A tyrosine sits on one strand of the target, a DUF2958 domain-containing protein from Atopobiaceae, in a site that also holds glutamates, tryptophans and aliphatic side chains. Facing it is a helical minibinder of 94 residues.

Target sequence: MQERLIPDEVAATIPALGATEECEAPLAAVHLFTPAGGWDWYLTEYDPETGEAFGLVRGIETEWGYFSVSEMEGLNCSRGASLVERDLHFAPRPAREFE

Starting binder: KVRKRIKLRIASILRRIRRLGLSEEEAKDIIRFTLAQLISFYARRIARRLSSREERRIYYREYRSELLEKINKAENIEELLELTREIVRLIARQ

A model of the two together, with the target as the first chain:
């Protein structure tokens, strides 16, 4: 059983892949994180059909790049523990604030 | 530099698994997740060599998919840890 990290109504608010390529200060629309700590993803672009996202990744290093939300959904534990969660109190803001 | 950061992160994760007494299945889930993030990190580093956003996206997706298949085939924690060591070596060469 796999729960969606980004529901359809939230996904509709996120620019499509490539849409912010020319944007000077793209907004992070969604923040995903690990409750145990160590990883944060700030989505500036997202394709809900493929589960692909683009944005700022804070983990091993802080970097801009692609990542897979559908992969995270597939790797989340179904036994009542989620490895990745969506920050429900996140207000959209420039992703560079997290660099 | 990055190799050391990764090794420290892995060691911390393994200590937490032991300290909390997590089940074998819980430990496998955490190690699989960690390995997937290392694979994604490696794929992004390689993709950065490409000039266009579309080329980077395609390369990231295809390369990551290939390596993730190995994660899915691993049957136990020891196999997952061996895959982890392999990816760390690949990252260190970059």
């Amino acid at each position: 059983m796999q729960e969606r990290l980004i529901p359809d109504e939230v996904a509709a608010t996120i620019p499509a892949l490539g849409a912010t390529e020319e944007c000077e200060a793209p907004l992070a629309a969604v923040h995903l994180f690990t409750p145990a700590g160590g990883w944060d993803w700030y989505l500036t672009e997202y394709d809900p059909e493929t589960g692909e996202a683009f944005g700022l990744v804070r983990g091993i290093e802080t970097e801009w790049g692609y990542f897979s939300v559908s992969e995270m959904e597939g790797l989340n534990c179904s036994r009542g523990a989620s490895l990745v969660e969506r920050d429900l109190h996140f207000a959209p803001r420039p992703a560079r604030e997290f660099e | 530099k990055v190799r050391k950061r990764i090794k420290l992160r892995i060691a911390s994760i393994l200590r937490r698994i032991r300290r909390l007494g997590l089940s074998e299945e819980e430990a496998k889930d955490i190690i699989r997740f960690t390995l997937a993030q290392l694979i994604s990190f490696y794929a992004r580093r390689i993709a950065r060599r490409l000039s266009s956003r579309e080329e980077r996206r395609i390369y990231y997706r295809e390369y990551r998919s290939e390596l993730l298949e190995k994660i899915n085939k691993a049957e136990n924690i020891e196999e997952l840890l061996e895959l982890t060591r392999e990816i760390v070596r690949l990252i260190a060469r970059q």

Every structure and binding outcome here is computed, and none is measured. Each round alters the parent sequence, meaning the best design so far. Substitutions are always in the binder, and the residues they touch belong to the target.

Is the R53H variant predicted to bind more tightly than the parent sequence? R53, on the binder's third helix, rests against target E21 and F54, forms a salt bridge with E45 and hydrogen-bonds to Y66. No, far less tightly. Histidine keeps only the E21 contact, probably because it lacks arginine's reach and dependable positive charge.

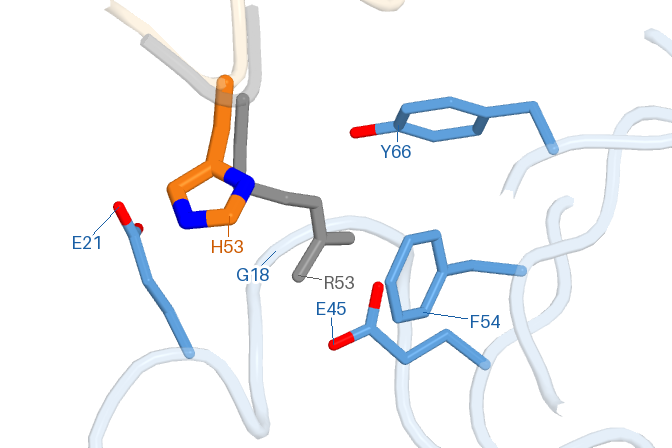
R53H near target E21, E45, F54 and Y66, with the old side chain gray, the new one orange and target residues blue. Each close-up shows one of several predicted models, with close polar atoms joined by dashes; the text goes by what most predictions agree on, which may be fewer bonds.

Is F33T likely to strengthen binding? F33, on the second helix, nestles among target T34, W41, L75, L83 and V84. No, it probably weakens it greatly. Of these, threonine reaches only L75, which suggests that this mostly hydrophobic pocket needs a large nonpolar occupant.

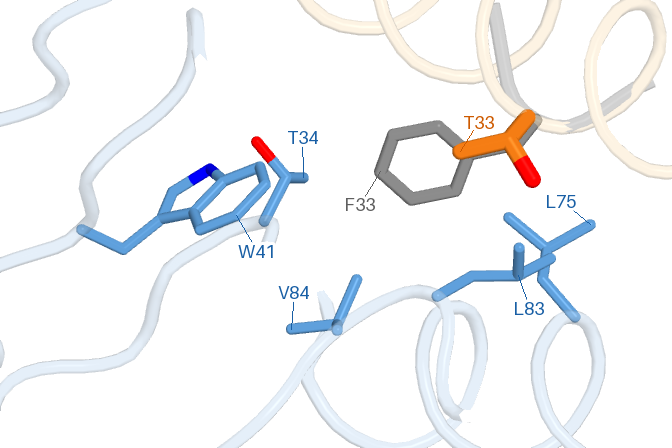
F33T among target T34, W41, L75, L83 and V84.

Is a variant with I6W, E25N, A36W and R44W a stronger binder in the model? Binder I6 touches target I60, E25 has no stable partner, and A36 grazes E71 and L75. Binder R44 lies along V57, E63 and G65, pairing with E63's charge and hydrogen-bonding to the Y66 backbone.

No, it is a much weaker one. The tryptophan at 36 gains packing, but the one at 44 makes neither polar bond. The binder shifts, and its R9 loses hydrogen bonds to the target backbone. Added bulk and lost charge are both plausible causes.

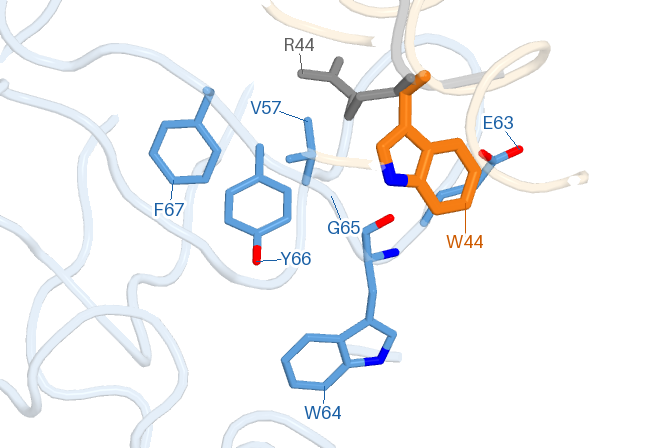
R44W beside target V57, E63, W64, G65 and Y66.

Should R5E, R9K, E25K and I30P together make binding tighter? On the first helix, R5 pairs with target E61, and R9 hydrogen-bonds to the backbone of G38 and G59. Binder E25 has no lasting contact, and I30 brushes L83.

No, predicted binding is about as tight, so the parent stays. K9 keeps the backbone bonds, P30 packs against target L83, and E5 trades the salt bridge for contact with I60. That bridge seems dispensable, though other changes may offset its loss.

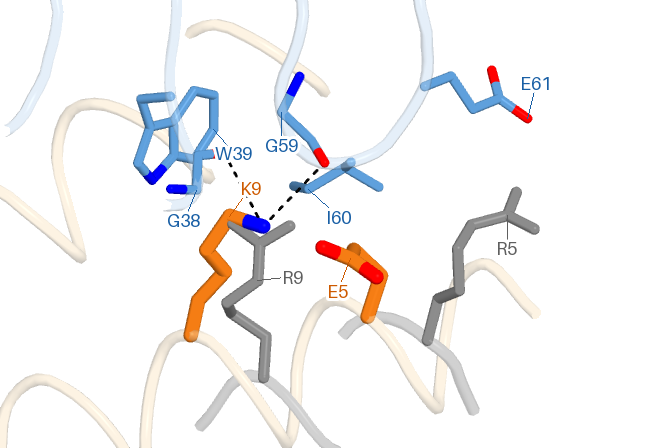
R9K and R5E near target G38, W39, G59, I60 and E61.

Is Y60V likely to strengthen binding? Binder Y60, on the third helix, leans on target Y66 and F67. Yes, likely, and this variant becomes the parent sequence. Valine touches only Y66, while binder R53 loses its backbone hydrogen bond and R61 its salt bridge to target E52. The contacts do not explain the gain, although a smaller side chain may let the helix settle more comfortably.

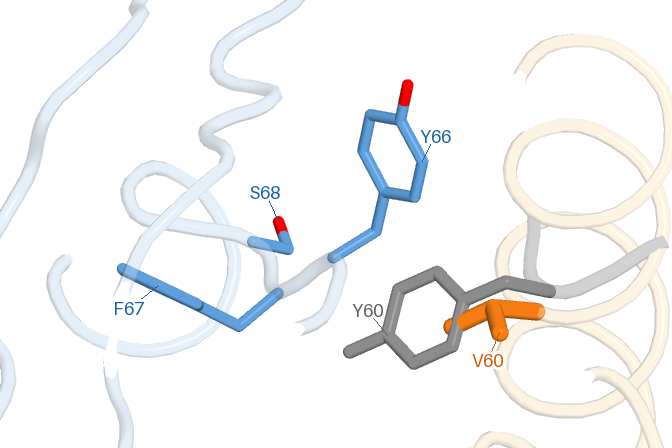
Y60V beside target Y66, F67 and S68.

Does A36L give a stronger predicted binder? Binder A36, on the second helix, only just reaches target E71 and L75. No, it binds about as well, and the substitution is not kept. Leucine packs against both residues, but this extra contact apparently adds little alone.

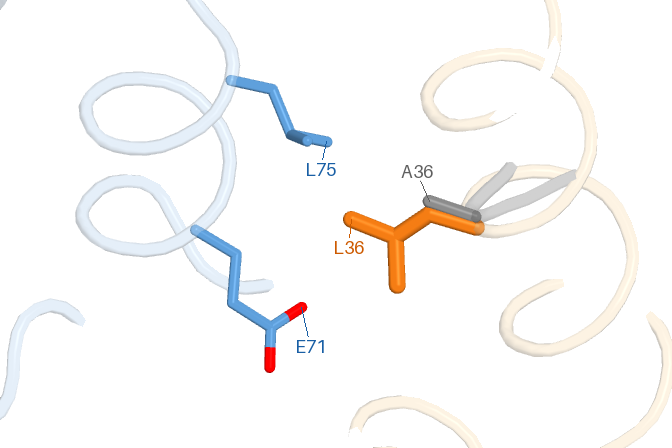
A36L facing target E71 and L75.

Is a variant with D29N, Q37R, R53H and R61I expected to bind more tightly? In the parent, D29 bonds to target S78 and R79, Q37 lies against W39 and W41, R53 engages E21, E45, F54 and Y66, and R61 skims E52.

No, far less tightly. R37 adds a salt bridge to target E71 and I61 gains packing, but H53 misses E45 and F54, and N29 cannot pair charges with R79. R53H is the leading suspect, since it is so costly alone.

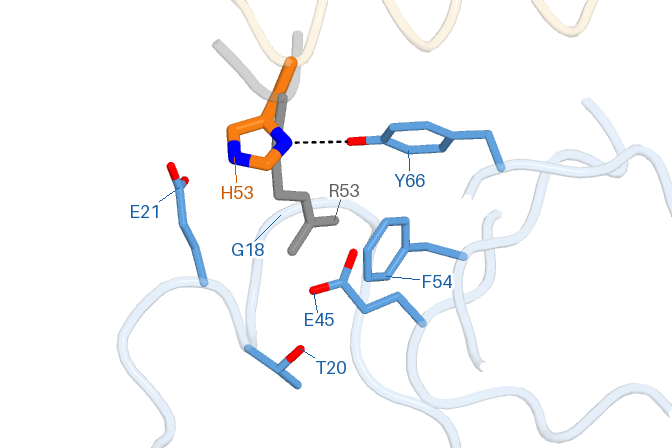
R53H near target E21, E45, F54 and Y66.

Are R9K, T34W, R48H and R53M likely to strengthen binding? Binder R9 bonds to the backbone of target G38 and G59, T34 grazes W39, and R48 and R53 form salt bridges with E63 and E45, respectively.

No, they probably weaken it greatly. W34 packs against target W39, but K9 scarcely reaches the glycines and both bridges disappear. M53 still lies on F54 and Y66, hinting that packing cannot replace charge there, though the other substitutions may share the blame.

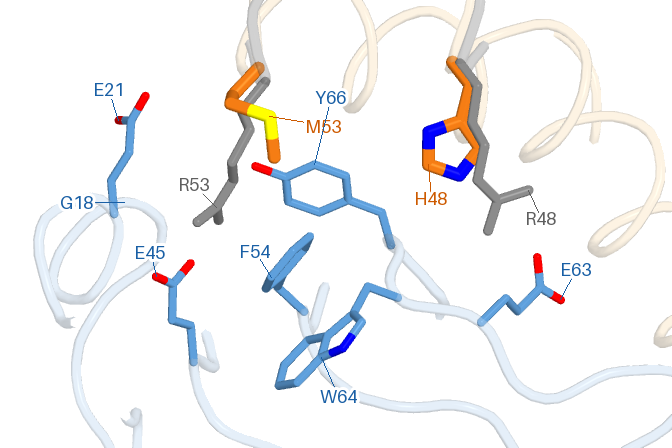
R53M and R48H near target E45, F54, E63 and Y66.

Do K4E, R9Q, S12G and D29H make a stronger binder in the model? Binder K4 and S12 have no steady partners, R9 holds the backbone of target G38 and G59, and D29 bonds to S78 and R79.

No, a weaker one. Q9 hydrogen-bonds to target W39 instead, and H29 turns to L75, N76 and L83. The lost bonds may matter, and glycine could also loosen the first helix.

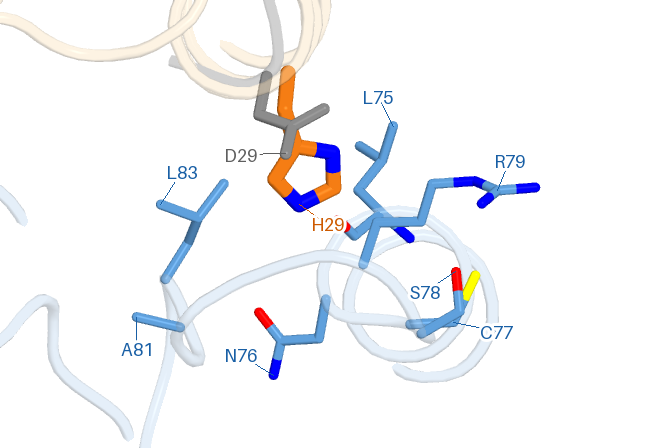
D29H near target L75, N76, S78, R79 and L83.

Is tighter binding predicted with V2A, E25I, F33L and F41N? Binder V2 brushes target I60 and E61, E25 brushes R79, F33 fills the hydrophobic pocket, and F41 covers I60, E61 and E63.

No, the variant fares far worse, and the model cannot place it reliably. There are no new contacts to interpret, but removing both aromatic rings plausibly strips away too much packing.

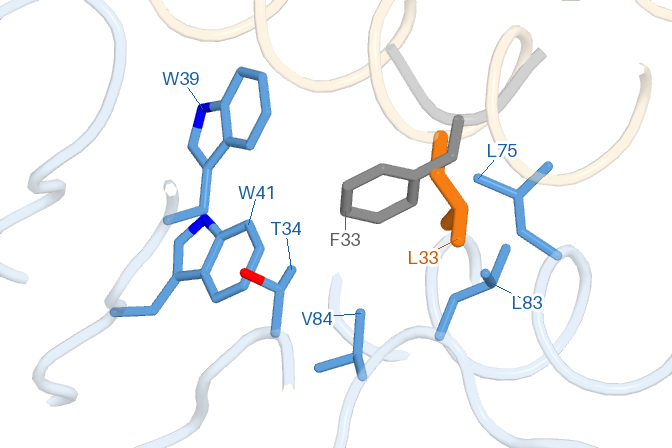
F33L, with the variant overlaid on the parent's pose, among target T34, W41, L75, L83 and V84.

Are R9W, Q37A, S40A and R44I likely to strengthen binding? Binder R9 and R44 both hydrogen-bond to target backbone, and R44 also pairs with E63. Binder Q37 touches W39 and W41, while S40 grazes E71.

No, they probably weaken it greatly. I44 retains the packing on target V57, E63 and G65, and W9 rests on W39 and I60, but neither keeps arginine's polar bonds. A37 loses W41, and A40 has no stable partner. Nonpolar contact seems a poor exchange for those bonds.

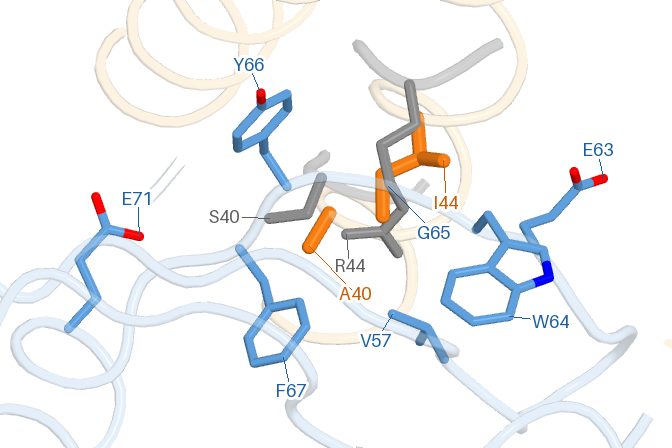
R44I and S40A near target V57, E63, G65, Y66 and E71.

Is the variant with A36R, R45K, R57A and L68V a stronger predicted binder? Binder A36 lightly touches target E71 and L75, L68 skims E71, R45 pairs with E61, and R57 pairs with E52 while resting on Y66.

No, it binds about as well, and the parent stands. K45 keeps its bridge, R36 gains one with target E71, and V68 has no steady contact. A57 gives up E52, but binder R64 takes over that pairing, which may cushion the loss.

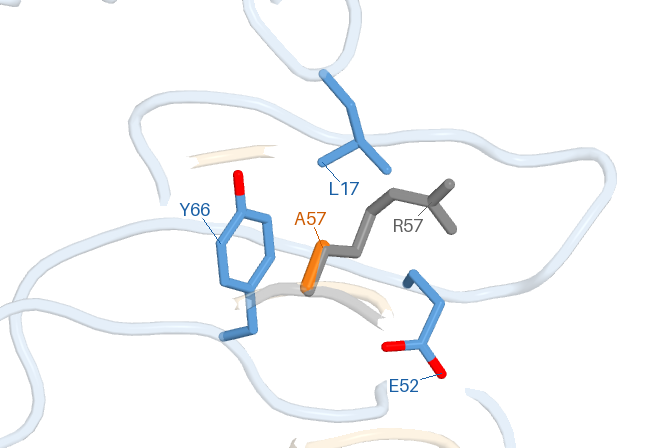
R57A beside target L17, E52 and Y66.

Are S23D, A36L, S40Q and N76T together expected to tighten binding? The binder's loop residues S23 and N76 have no regular partners. On the second helix, A36 grazes target E71 and L75, and S40 grazes E71.

Yes, binding is predicted to be tighter, and all four substitutions enter the parent sequence. D23 forms a salt bridge with target R79, which binder D29 releases. L36 packs against E71, M72 and L75, while Q40 lies on F67 and hydrogen-bonds to the S68 backbone. T76 still has no partner. Since A36L alone is neutral, the gain probably needs some of the others, but none can be singled out.

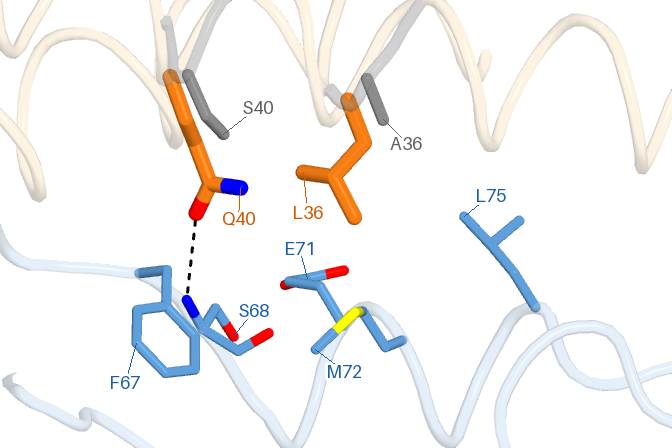
A36L and S40Q near target F67, S68, E71, M72 and L75.

Is R44Q likely to strengthen binding? Binder R44 still stretches along target V57, E63 and G65, bonding to E63 and the Y66 backbone. No, it probably weakens it greatly. Glutamine keeps only G65, and a new bridge from binder R45 to E63 does not rescue it. The position appears to need arginine's combination of length, charge and hydrogen-bond donors.

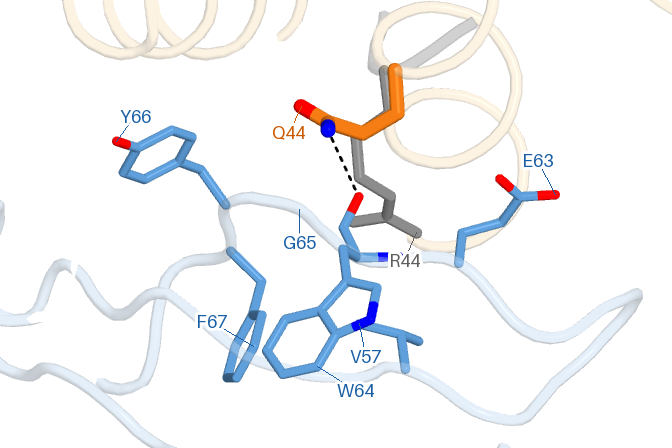
R44Q beside target V57, E63, G65 and Y66.

Do R5I, F33V, R44H and V60I yield a stronger binder in the model? Binder R5 bonds to target I60 and E61, F33 occupies the pocket, R44 holds E63 and Y66, and V60 touches Y66.

No, a much weaker one. The binder shifts, leaving its I5 and I60 without stable contacts. V33 misses target M72, L75 and V84, and H44 bonds to E52 instead of E63. Disturbing both anchors, at 33 and 44, probably accounts for much of the loss.

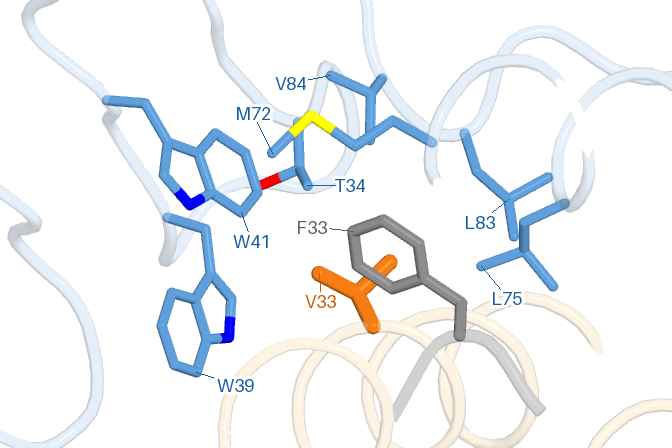
F33V among target T34, W39, W41, L75 and L83.

Is the D29L variant predicted to bind more tightly? Binder D29 now only brushes target L75 and L83. No, about as tightly, and the parent is unchanged. Leucine packs against L75, S78, R79 and L83, but binder R32 and L36 lose their hold on L75, so gains and losses may cancel.

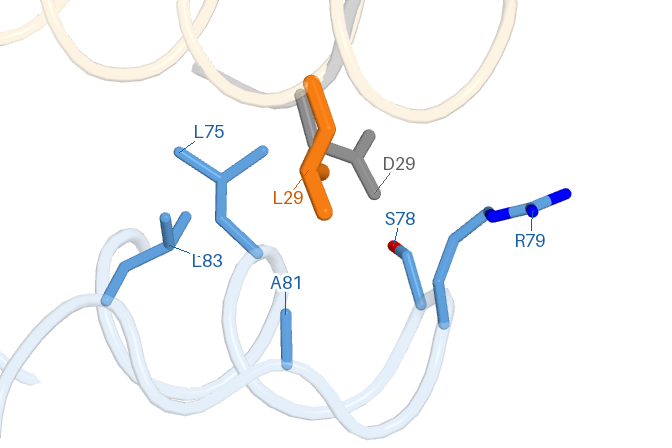
D29L near target L75, S78, R79 and L83.

Is D29N likely to strengthen binding? It replaces the same aspartate, lying loosely by target L75 and L83. No, it is probably neutral, and it is not kept. Asparagine adds a hydrogen bond to the L75 backbone, yet in this parent the position seems fairly indifferent to charge and polarity.

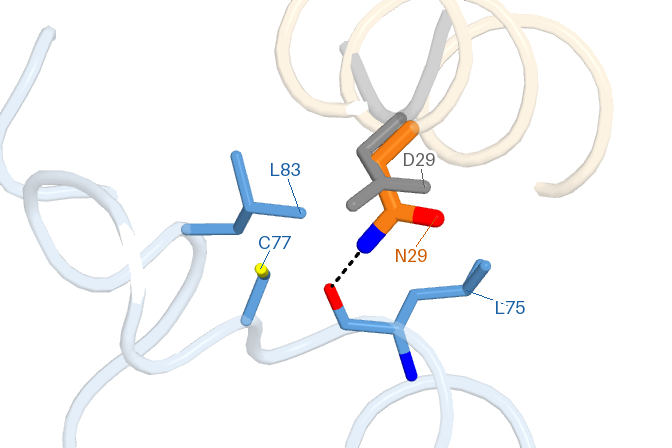
D29N near target L75, C77 and L83.

The best design overall carries S23D, A36L, S40Q, Y60V and N76T. Its interface is modelled with confidence, and it is predicted to bind far better than the starting binder.

Final binder: KVRKRIKLRIASILRRIRRLGLDEEEAKDIIRFTLLQLIQFYARRIARRLSSREERRIYVREYRSELLEKINKAETIEELLELTREIVRLIARQ

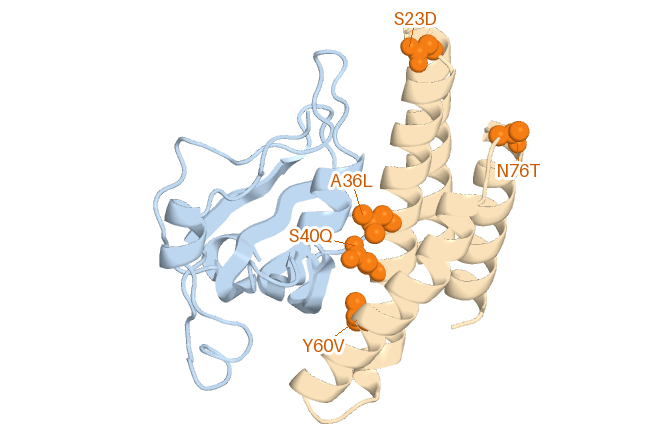
The whole final complex, with the target pale blue, the binder pale orange and side chains that differ from the start as orange spheres.

The predictions favor a binder built on three anchors. Position 33 wants a large hydrophobic side chain, here phenylalanine, in the pocket around target W41, L75, L83 and V84. Position 44 wants arginine to reach target E63 and the Y66 backbone, and position 53 wants arginine for target E45, F54 and Y66.

Around these anchors, the models prefer valine to tyrosine at binder position 60, and favor D23, L36 and Q40 as part of a combined change. On less direct evidence, they also support keeping binder F41 and a long, positive hydrogen-bond donor at position 9. Position 29 is forgiving once target R79 has another partner. The changes to avoid are shrinking the pocket residue and replacing either anchoring arginine, even when the variant gains contacts elsewhere.